Interviewer: The target is the DNA polymerase sliding clamp from Thermoprotei, with this sequence: MTVKCEAYLVEEALQSIKNALLKYLQASCKRVLAMVRLTGQRRVRIDFYGLYNYYEGTESFPRFIDAYSYAVQCTSLDTVSQVLGGVVSEGGESGYQLVLSIERFEDVCREVSIQSEEQS

The starting nanobody, numbered sequentially rather than by an antibody scheme, is: QVQLQESGGGLVQPGGSLTLSCAASGYTSGIKLRGWFRQAPGKENEGVAAIKIRSGATTYADSVKGRFTISRDNAKDTVYLRMNSLKPEDTAIYYCASGYPYGNDPALLAYWGQGTQVTVSS

Designer: All structures and binding outcomes here are computed predictions, not measurements.

Interviewer: The first candidate is Leu109Tyr, in the binder's CDR3 loop. How does it fare?

Designer: It ranks lower than the start, which remains the baseline. Leu109 rests against the target's Met35, on a helix, while the tyrosine version has no reliably predicted pose. A larger, more polar ring may fit that spot poorly.

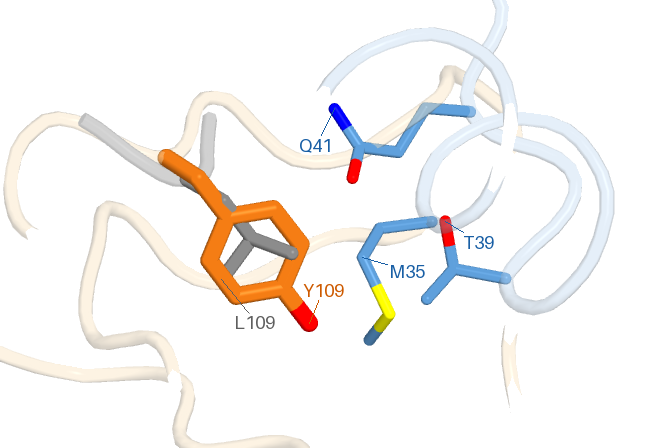
Leu109Tyr is overlaid on the baseline pose, with the old side chain gray, the new one orange, and target residues Met35, Thr39 and Gln41 blue. Throughout, dashed lines are the polar contacts of just the one model drawn; the description keeps to bonds found in a majority of the models.

Interviewer: What about Ala50Trp, in CDR2?

Designer: That swap is computed to be strongly unfavorable. Ala50 just grazes Met35, Leu38 and Thr39 on the target helix. With tryptophan the binder cannot be placed with confidence, so I can only infer that there is too little room for it.

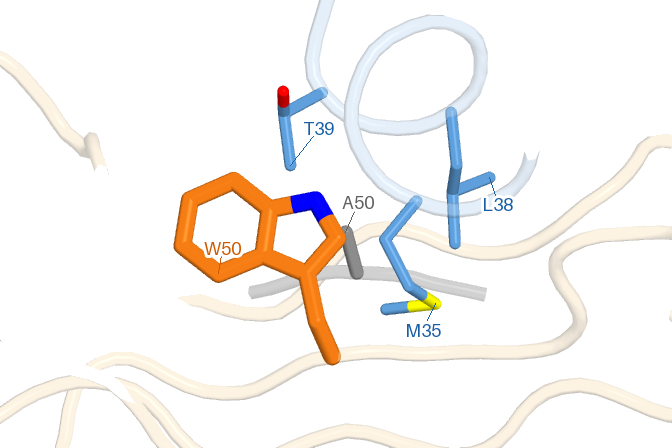
Ala50Trp is shown with target residues Met35, Leu38 and Thr39.

Interviewer: Back in CDR3, what does Tyr102Met do?

Designer: It ranks about level with the baseline and is not kept. Tyr102 lies against the target's strand residues Arg45 and Val99. Methionine keeps only the Arg45 contact, while the binder's Tyr100 gains a hydrogen bond to the target's Glu93. The ring at 102 seems dispensable in this setting.

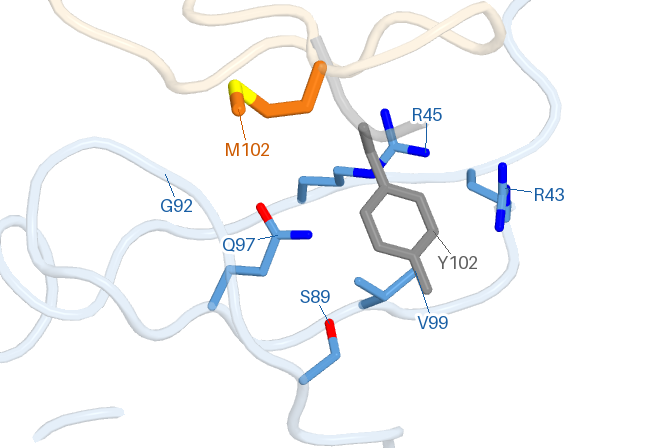
Tyr102Met appears among target residues including Arg45, Gln97 and Val99.

Interviewer: And Leu33Ala+Tyr100Phe+Tyr102Arg+Ala107Gln, spanning CDR1 and CDR3?

Designer: The ranking hardly moves, so the baseline stays. Alanine at 33 gives up leucine's faint contact with the target's Thr39 and Gln41. Position 100 trades a backbone hydrogen bond to the target's Arg45 for packing against Glu93. Arg102 still leans on Arg45, but exchanges Val99 for a hydrogen bond to the target's Glu90 backbone. Position 107 drops its backbone bond to Gln41, instead touching Arg45 and bonding to its backbone. These gains and losses may cancel.

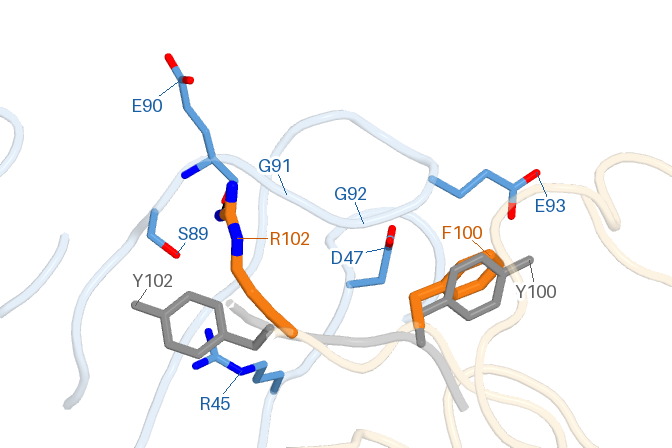
Tyr102Arg and Tyr100Phe are drawn with target residues including Arg45, Glu90 and Glu93.

Interviewer: How does Ala50Met compare with the baseline?

Designer: It ranks lower, though the drop is smaller than with tryptophan. Alanine's light touch on the target helix gives way to an uncertain pose. Crowding would fit both results, since methionine is bigger than alanine but slimmer and more flexible than tryptophan.

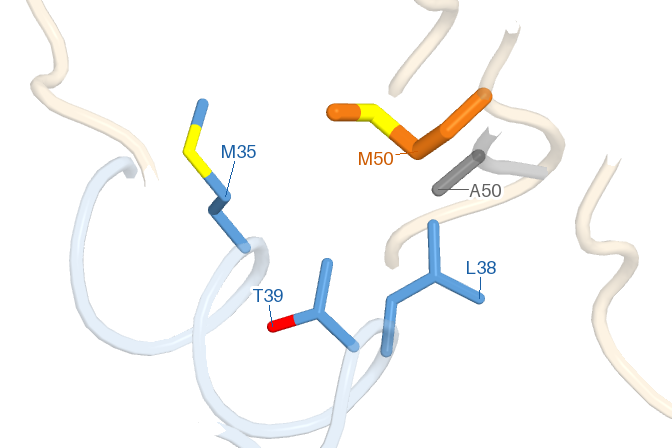
Ala50Met is shown beside the target's Met35, Leu38 and Thr39.

Interviewer: What happens with Ala50Pro+Tyr100Asn+Tyr102Gln+Asp105Thr?

Designer: This candidate ranks far lower, and its pose is unresolved. In the baseline, both tyrosines engage the target's Arg45, and Asp105 forms a salt bridge with the target's Arg43. Threonine removes that charge, and proline could distort the binder's backbone beside the target helix, but no single swap can be blamed.

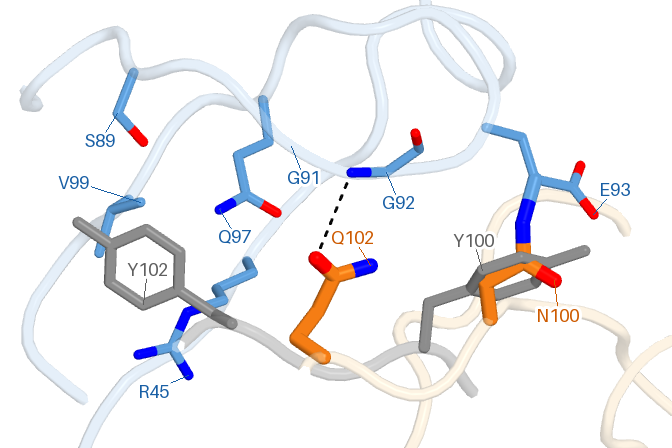
Tyr102Gln and Tyr100Asn appear with target residues including Arg45, Glu93 and Val99.

Interviewer: And Asp105Tyr alone?

Designer: It is computed to be unfavorable. Neutral tyrosine cannot replace aspartate's salt bridge to the target's Arg43, and no dependable pose emerges. That suggests a negative charge is useful here, although the added bulk could also matter.

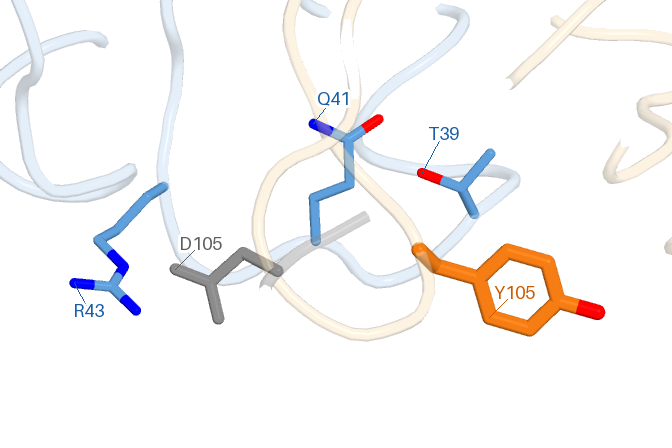
Asp105Tyr is overlaid on the baseline pose near the target's Thr39, Gln41 and Arg43.

Interviewer: Where does Tyr100Gln land?

Designer: It is computed to be roughly neutral and is not carried forward. Tyr100 bonds to the target's Arg45 through the backbone, whereas glutamine only brushes the target's Gly92 and Glu93. Apparently the interface depends little on this tyrosine.

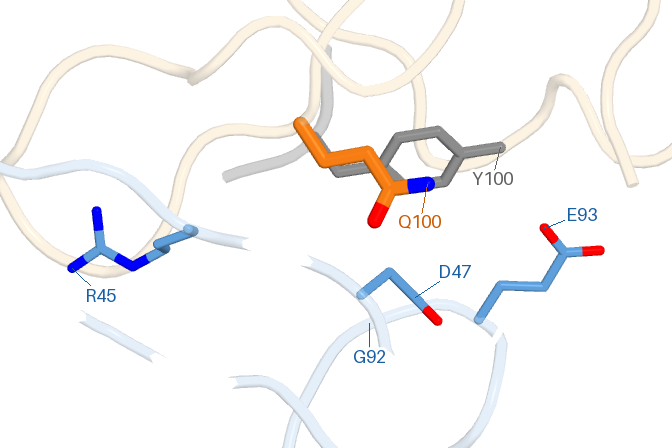
Tyr100Gln is shown with target residues Arg45, Asp47, Gly92 and Glu93.

Interviewer: What about Gly35Ser+Tyr100Leu+Pro101Ser+Leu108Lys?

Designer: Together they rank much lower. In the baseline, the binder's Gly35, in CDR1, skims the target's Met35, and Pro101 skims its Arg45 and Gln97. Tyr100 has its bond to Arg45, and Leu108 nestles against the target's Val44 and Arg45. Putting a positive lysine beside that arginine is a plausible cost, but without a trustworthy pose or separate swaps, the cause stays open.

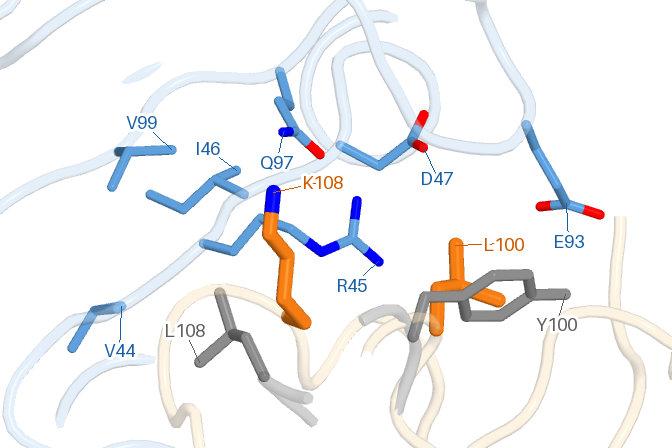
Leu108Lys and Tyr100Leu are overlaid on the baseline pose, with target residues including Val44, Arg45 and Asp47.

Interviewer: How does Tyr102Ser fare?

Designer: It ranks higher and becomes the baseline. Serine gives up tyrosine's packing against the target's Arg45 and Val99, and only grazes Gly91, Gly92 and Gln97, so its own contacts do not explain the gain. The loop may settle differently: the binder's Asp105 now pairs with Arg45 as well as Arg43, and its Leu108 makes a backbone-to-backbone hydrogen bond with Arg45.

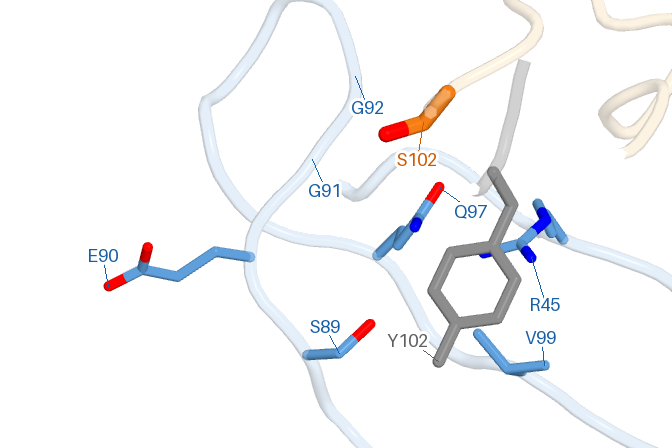
Tyr102Ser is drawn with target residues including Arg45, Gly91, Gly92 and Gln97.

Interviewer: From there, what does Ala50Gly+Ala107Val+Leu108Ile+Leu109Trp do?

Designer: The set is computed to be highly unfavorable and is dropped. In the baseline, Ala107 lies on the target's Arg45, Leu108 on its Val32 and Val44, and Leu109 on its Met35, which Ala50 also grazes. The candidate has no convincing pose. Since the new side chains add no charge, shape or backbone flexibility is the likelier problem, though I cannot say at which position.

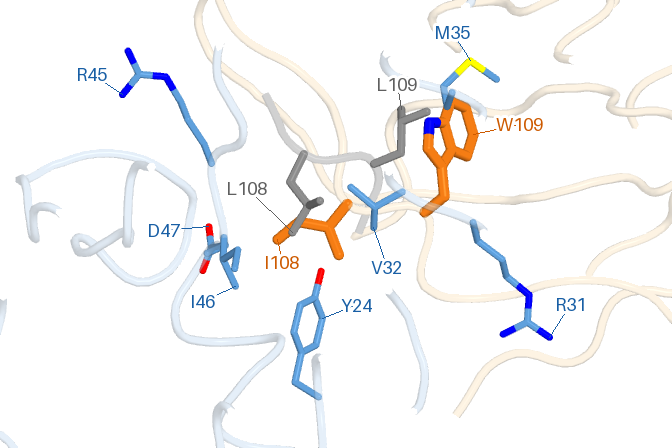
Leu108Ile and Leu109Trp appear with target residues including Val32, Met35 and Arg45.

Interviewer: And Tyr100Ile+Ser102Tyr+Asp105Glu+Pro106Ile?

Designer: This candidate ranks higher, and all four swaps enter the baseline. Glu105 keeps the salt bridges to the target's Arg43 and Arg45 and lies against Gln41 and Arg43. Ile106 preserves proline's backbone hydrogen bond to Gln41. The restored Tyr102 presses on the target's Arg45 and Gly91, while Ile100 only brushes Ser94 and the Asp47 that tyrosine leaned on.

Elsewhere, the binder's Ala97 and Leu108 gain the target's Met35, and Ala110 reaches its Tyr24. In exchange, the binder's Tyr27, Leu108 and Leu109 let go of Glu93, Val44 and Met35, respectively. The benefit may come from this wider repacking, and this comparison credits only the group.

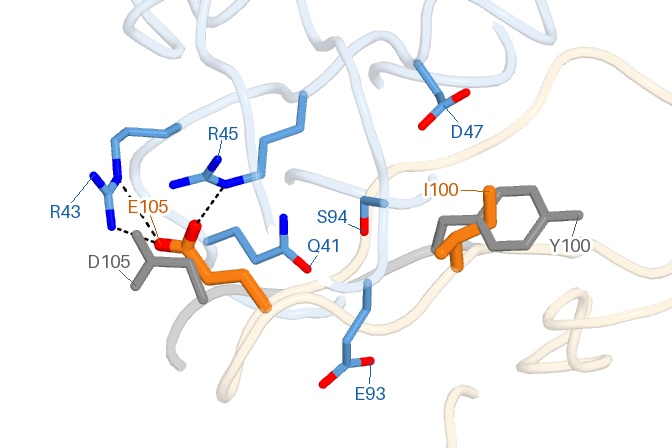
Asp105Glu and Tyr100Ile are shown with target residues including Gln41, Arg43, Arg45 and Asp47.

Interviewer: What does Ile100Val change?

Designer: The ranking is essentially unchanged, so isoleucine stays. Valine sits more closely against the target's Asp47 and Ser94, but a nonpolar side chain probably earns little from touching such polar partners.

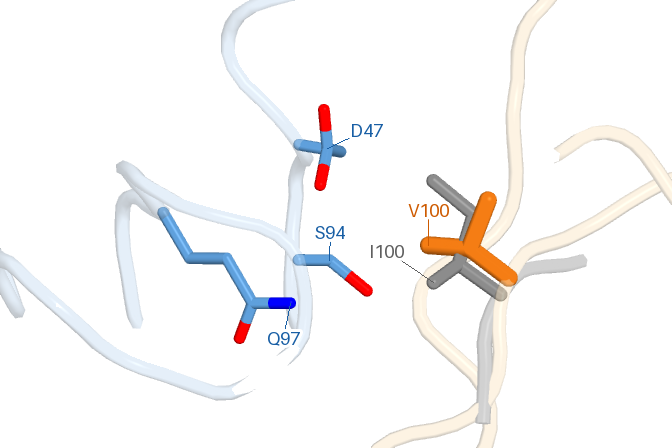
Ile100Val appears beside the target's Asp47, Ser94 and Gln97.

Interviewer: How about Ile106Asp?

Designer: It ranks lower. Aspartate meets the target's Arg43 and forms a salt bridge, in place of the backbone bond to Gln41. The pose shifts, however: the binder's Glu105 loses its Gln41 contact and its salt bridge to Arg45, and Ala107 comes away from Arg45 too. A second acid seems to disturb more than it adds.

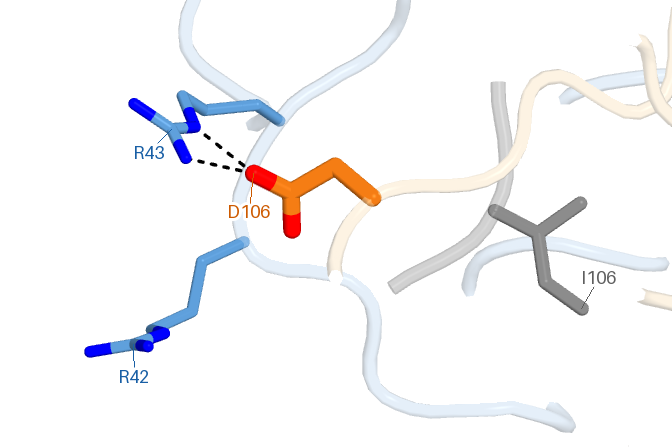
Ile106Asp is shown near the target's Arg42 and Arg43, with the old binder laid onto the new pose.

Interviewer: And Glu105Asp?

Designer: That swap is computed to be strongly unfavorable, so glutamate stays. Aspartate still pairs with the target's Arg43 and Arg45, and meets Gln41 through a backbone hydrogen bond instead of packing. But the binder's Ala97 and Leu108 lose the target's Met35, and Ala107 loses Arg45. My inference is that, in this version of the loop, glutamate's extra methylene lets it reach the arginines while its neighbors stay seated.

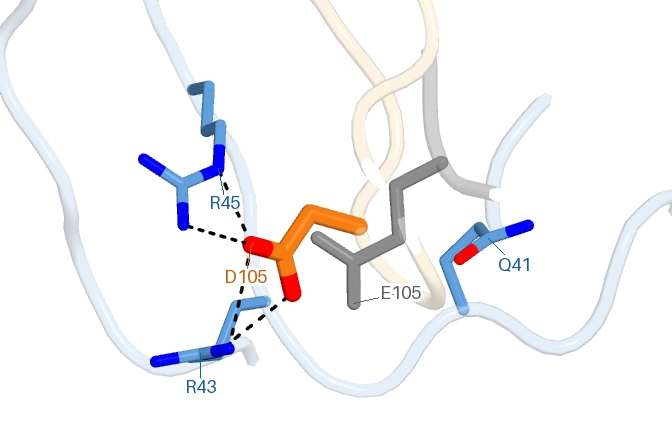
Glu105Asp is drawn with target residues Gln41, Arg43 and Arg45.

Interviewer: What happens with Pro101Gly?

Designer: It is computed to be favorable and joins the baseline. Neither residue makes a steady contact with the target, but the binder's framework residue Gln1 gains packing and a hydrogen bond with the target's Tyr49. The effect looks indirect: replacing rigid proline with flexible glycine may let CDR3 relax into a better fit.

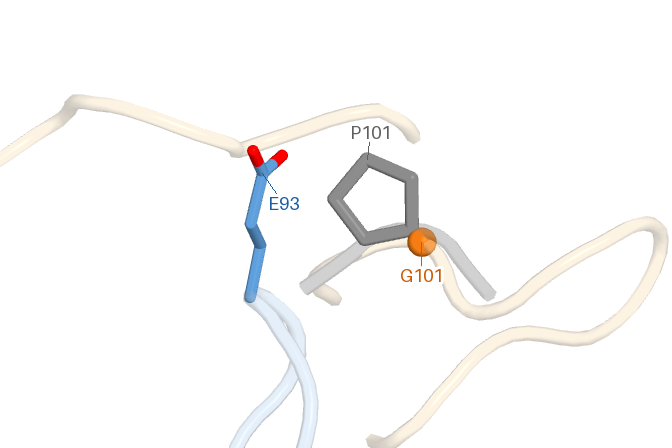
Pro101Gly is shown with the target's Glu93.

Interviewer: How does Ile100Thr+Glu105Asp+Ile106Leu+Tyr111Phe fare?

Designer: It ranks lower and is set aside. Thr100 hydrogen bonds to the target's Asp47, which isoleucine only grazes. Asp105 keeps the salt bridges but loses packing on the target's Gln41, while Leu106 retains the backbone bond there. Phe111 extends tyrosine's contact with the target's Tyr49 to Gly50 and Asn53. The binder's Tyr27 and Leu109 pick up Tyr49 and Asp47, respectively, but its Gln1 loses the bond to Tyr49 and its Trp112 leaves the target's Val32. Glu105Asp is a reasonable suspect given its effect alone, though its share here is unknown.

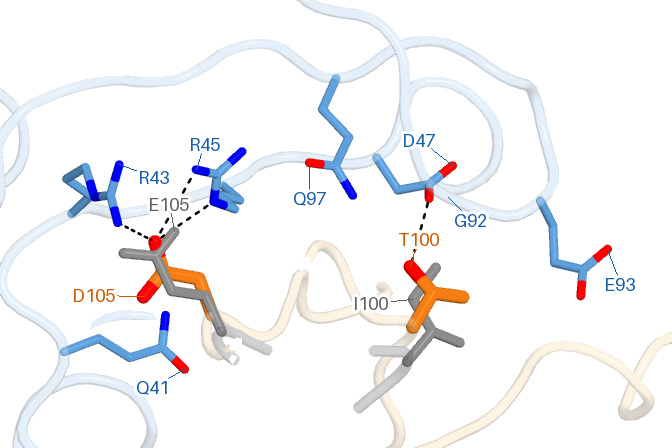
Glu105Asp and Ile100Thr appear with target residues including Gln41, Arg43, Arg45 and Asp47.

Interviewer: Which design ranks highest overall?

Designer: The one carrying Tyr100Ile+Pro101Gly+Asp105Glu+Pro106Ile, with position 102 back at tyrosine. It ranks far higher than the start, and its interface is predicted with confidence. Its sequence is: QVQLQESGGGLVQPGGSLTLSCAASGYTSGIKLRGWFRQAPGKENEGVAAIKIRSGATTYADSVKGRFTISRDNAKDTVYLRMNSLKPEDTAIYYCASGIGYGNEIALLAYWGQGTQVTVSS

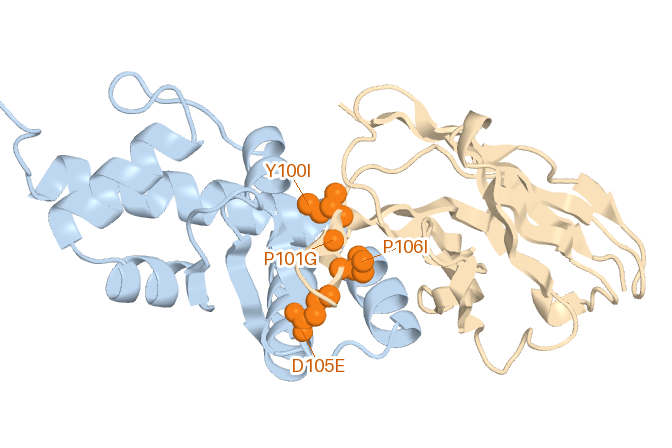
The whole final complex shows the target in pale blue and the binder in pale orange, with side chains that differ from the start as orange spheres.

Interviewer: So what does this target want from a binder?

Designer: The predictions favor an acid at binder position 105 facing the target's Arg43 and Arg45, and in the final loop that means glutamate rather than aspartate. Next to it, they favor an uncharged residue at 106 that keeps the backbone bond to the target's Gln41. Glycine is preferred to proline at 101. Position 100 tolerates several side chains, and 102 may depend on its neighbors: serine beats tyrosine in the starting loop, yet the top design has Tyr102 against the target's Arg45, Ser94 and Gln97, hydrogen bonded to Ser89.

Along the target's helices, the modelled interface relies mostly on nonpolar and aromatic side chains. The binder's Phe37, Ala97 and Leu108 gather around the target's Met35, while its Phe37, Tyr95 and Trp112 cover Arg31, and its Gln1 and Tyr111 meet Tyr49. None of these binder positions is swapped alone, so their roles are read from the predicted structure.

The predictions argue against bulk at 50, tyrosine at 105 or 109, and a second acid at 106. They favor pairing with the target's arginines in a way that leaves the packing around its Met35 intact.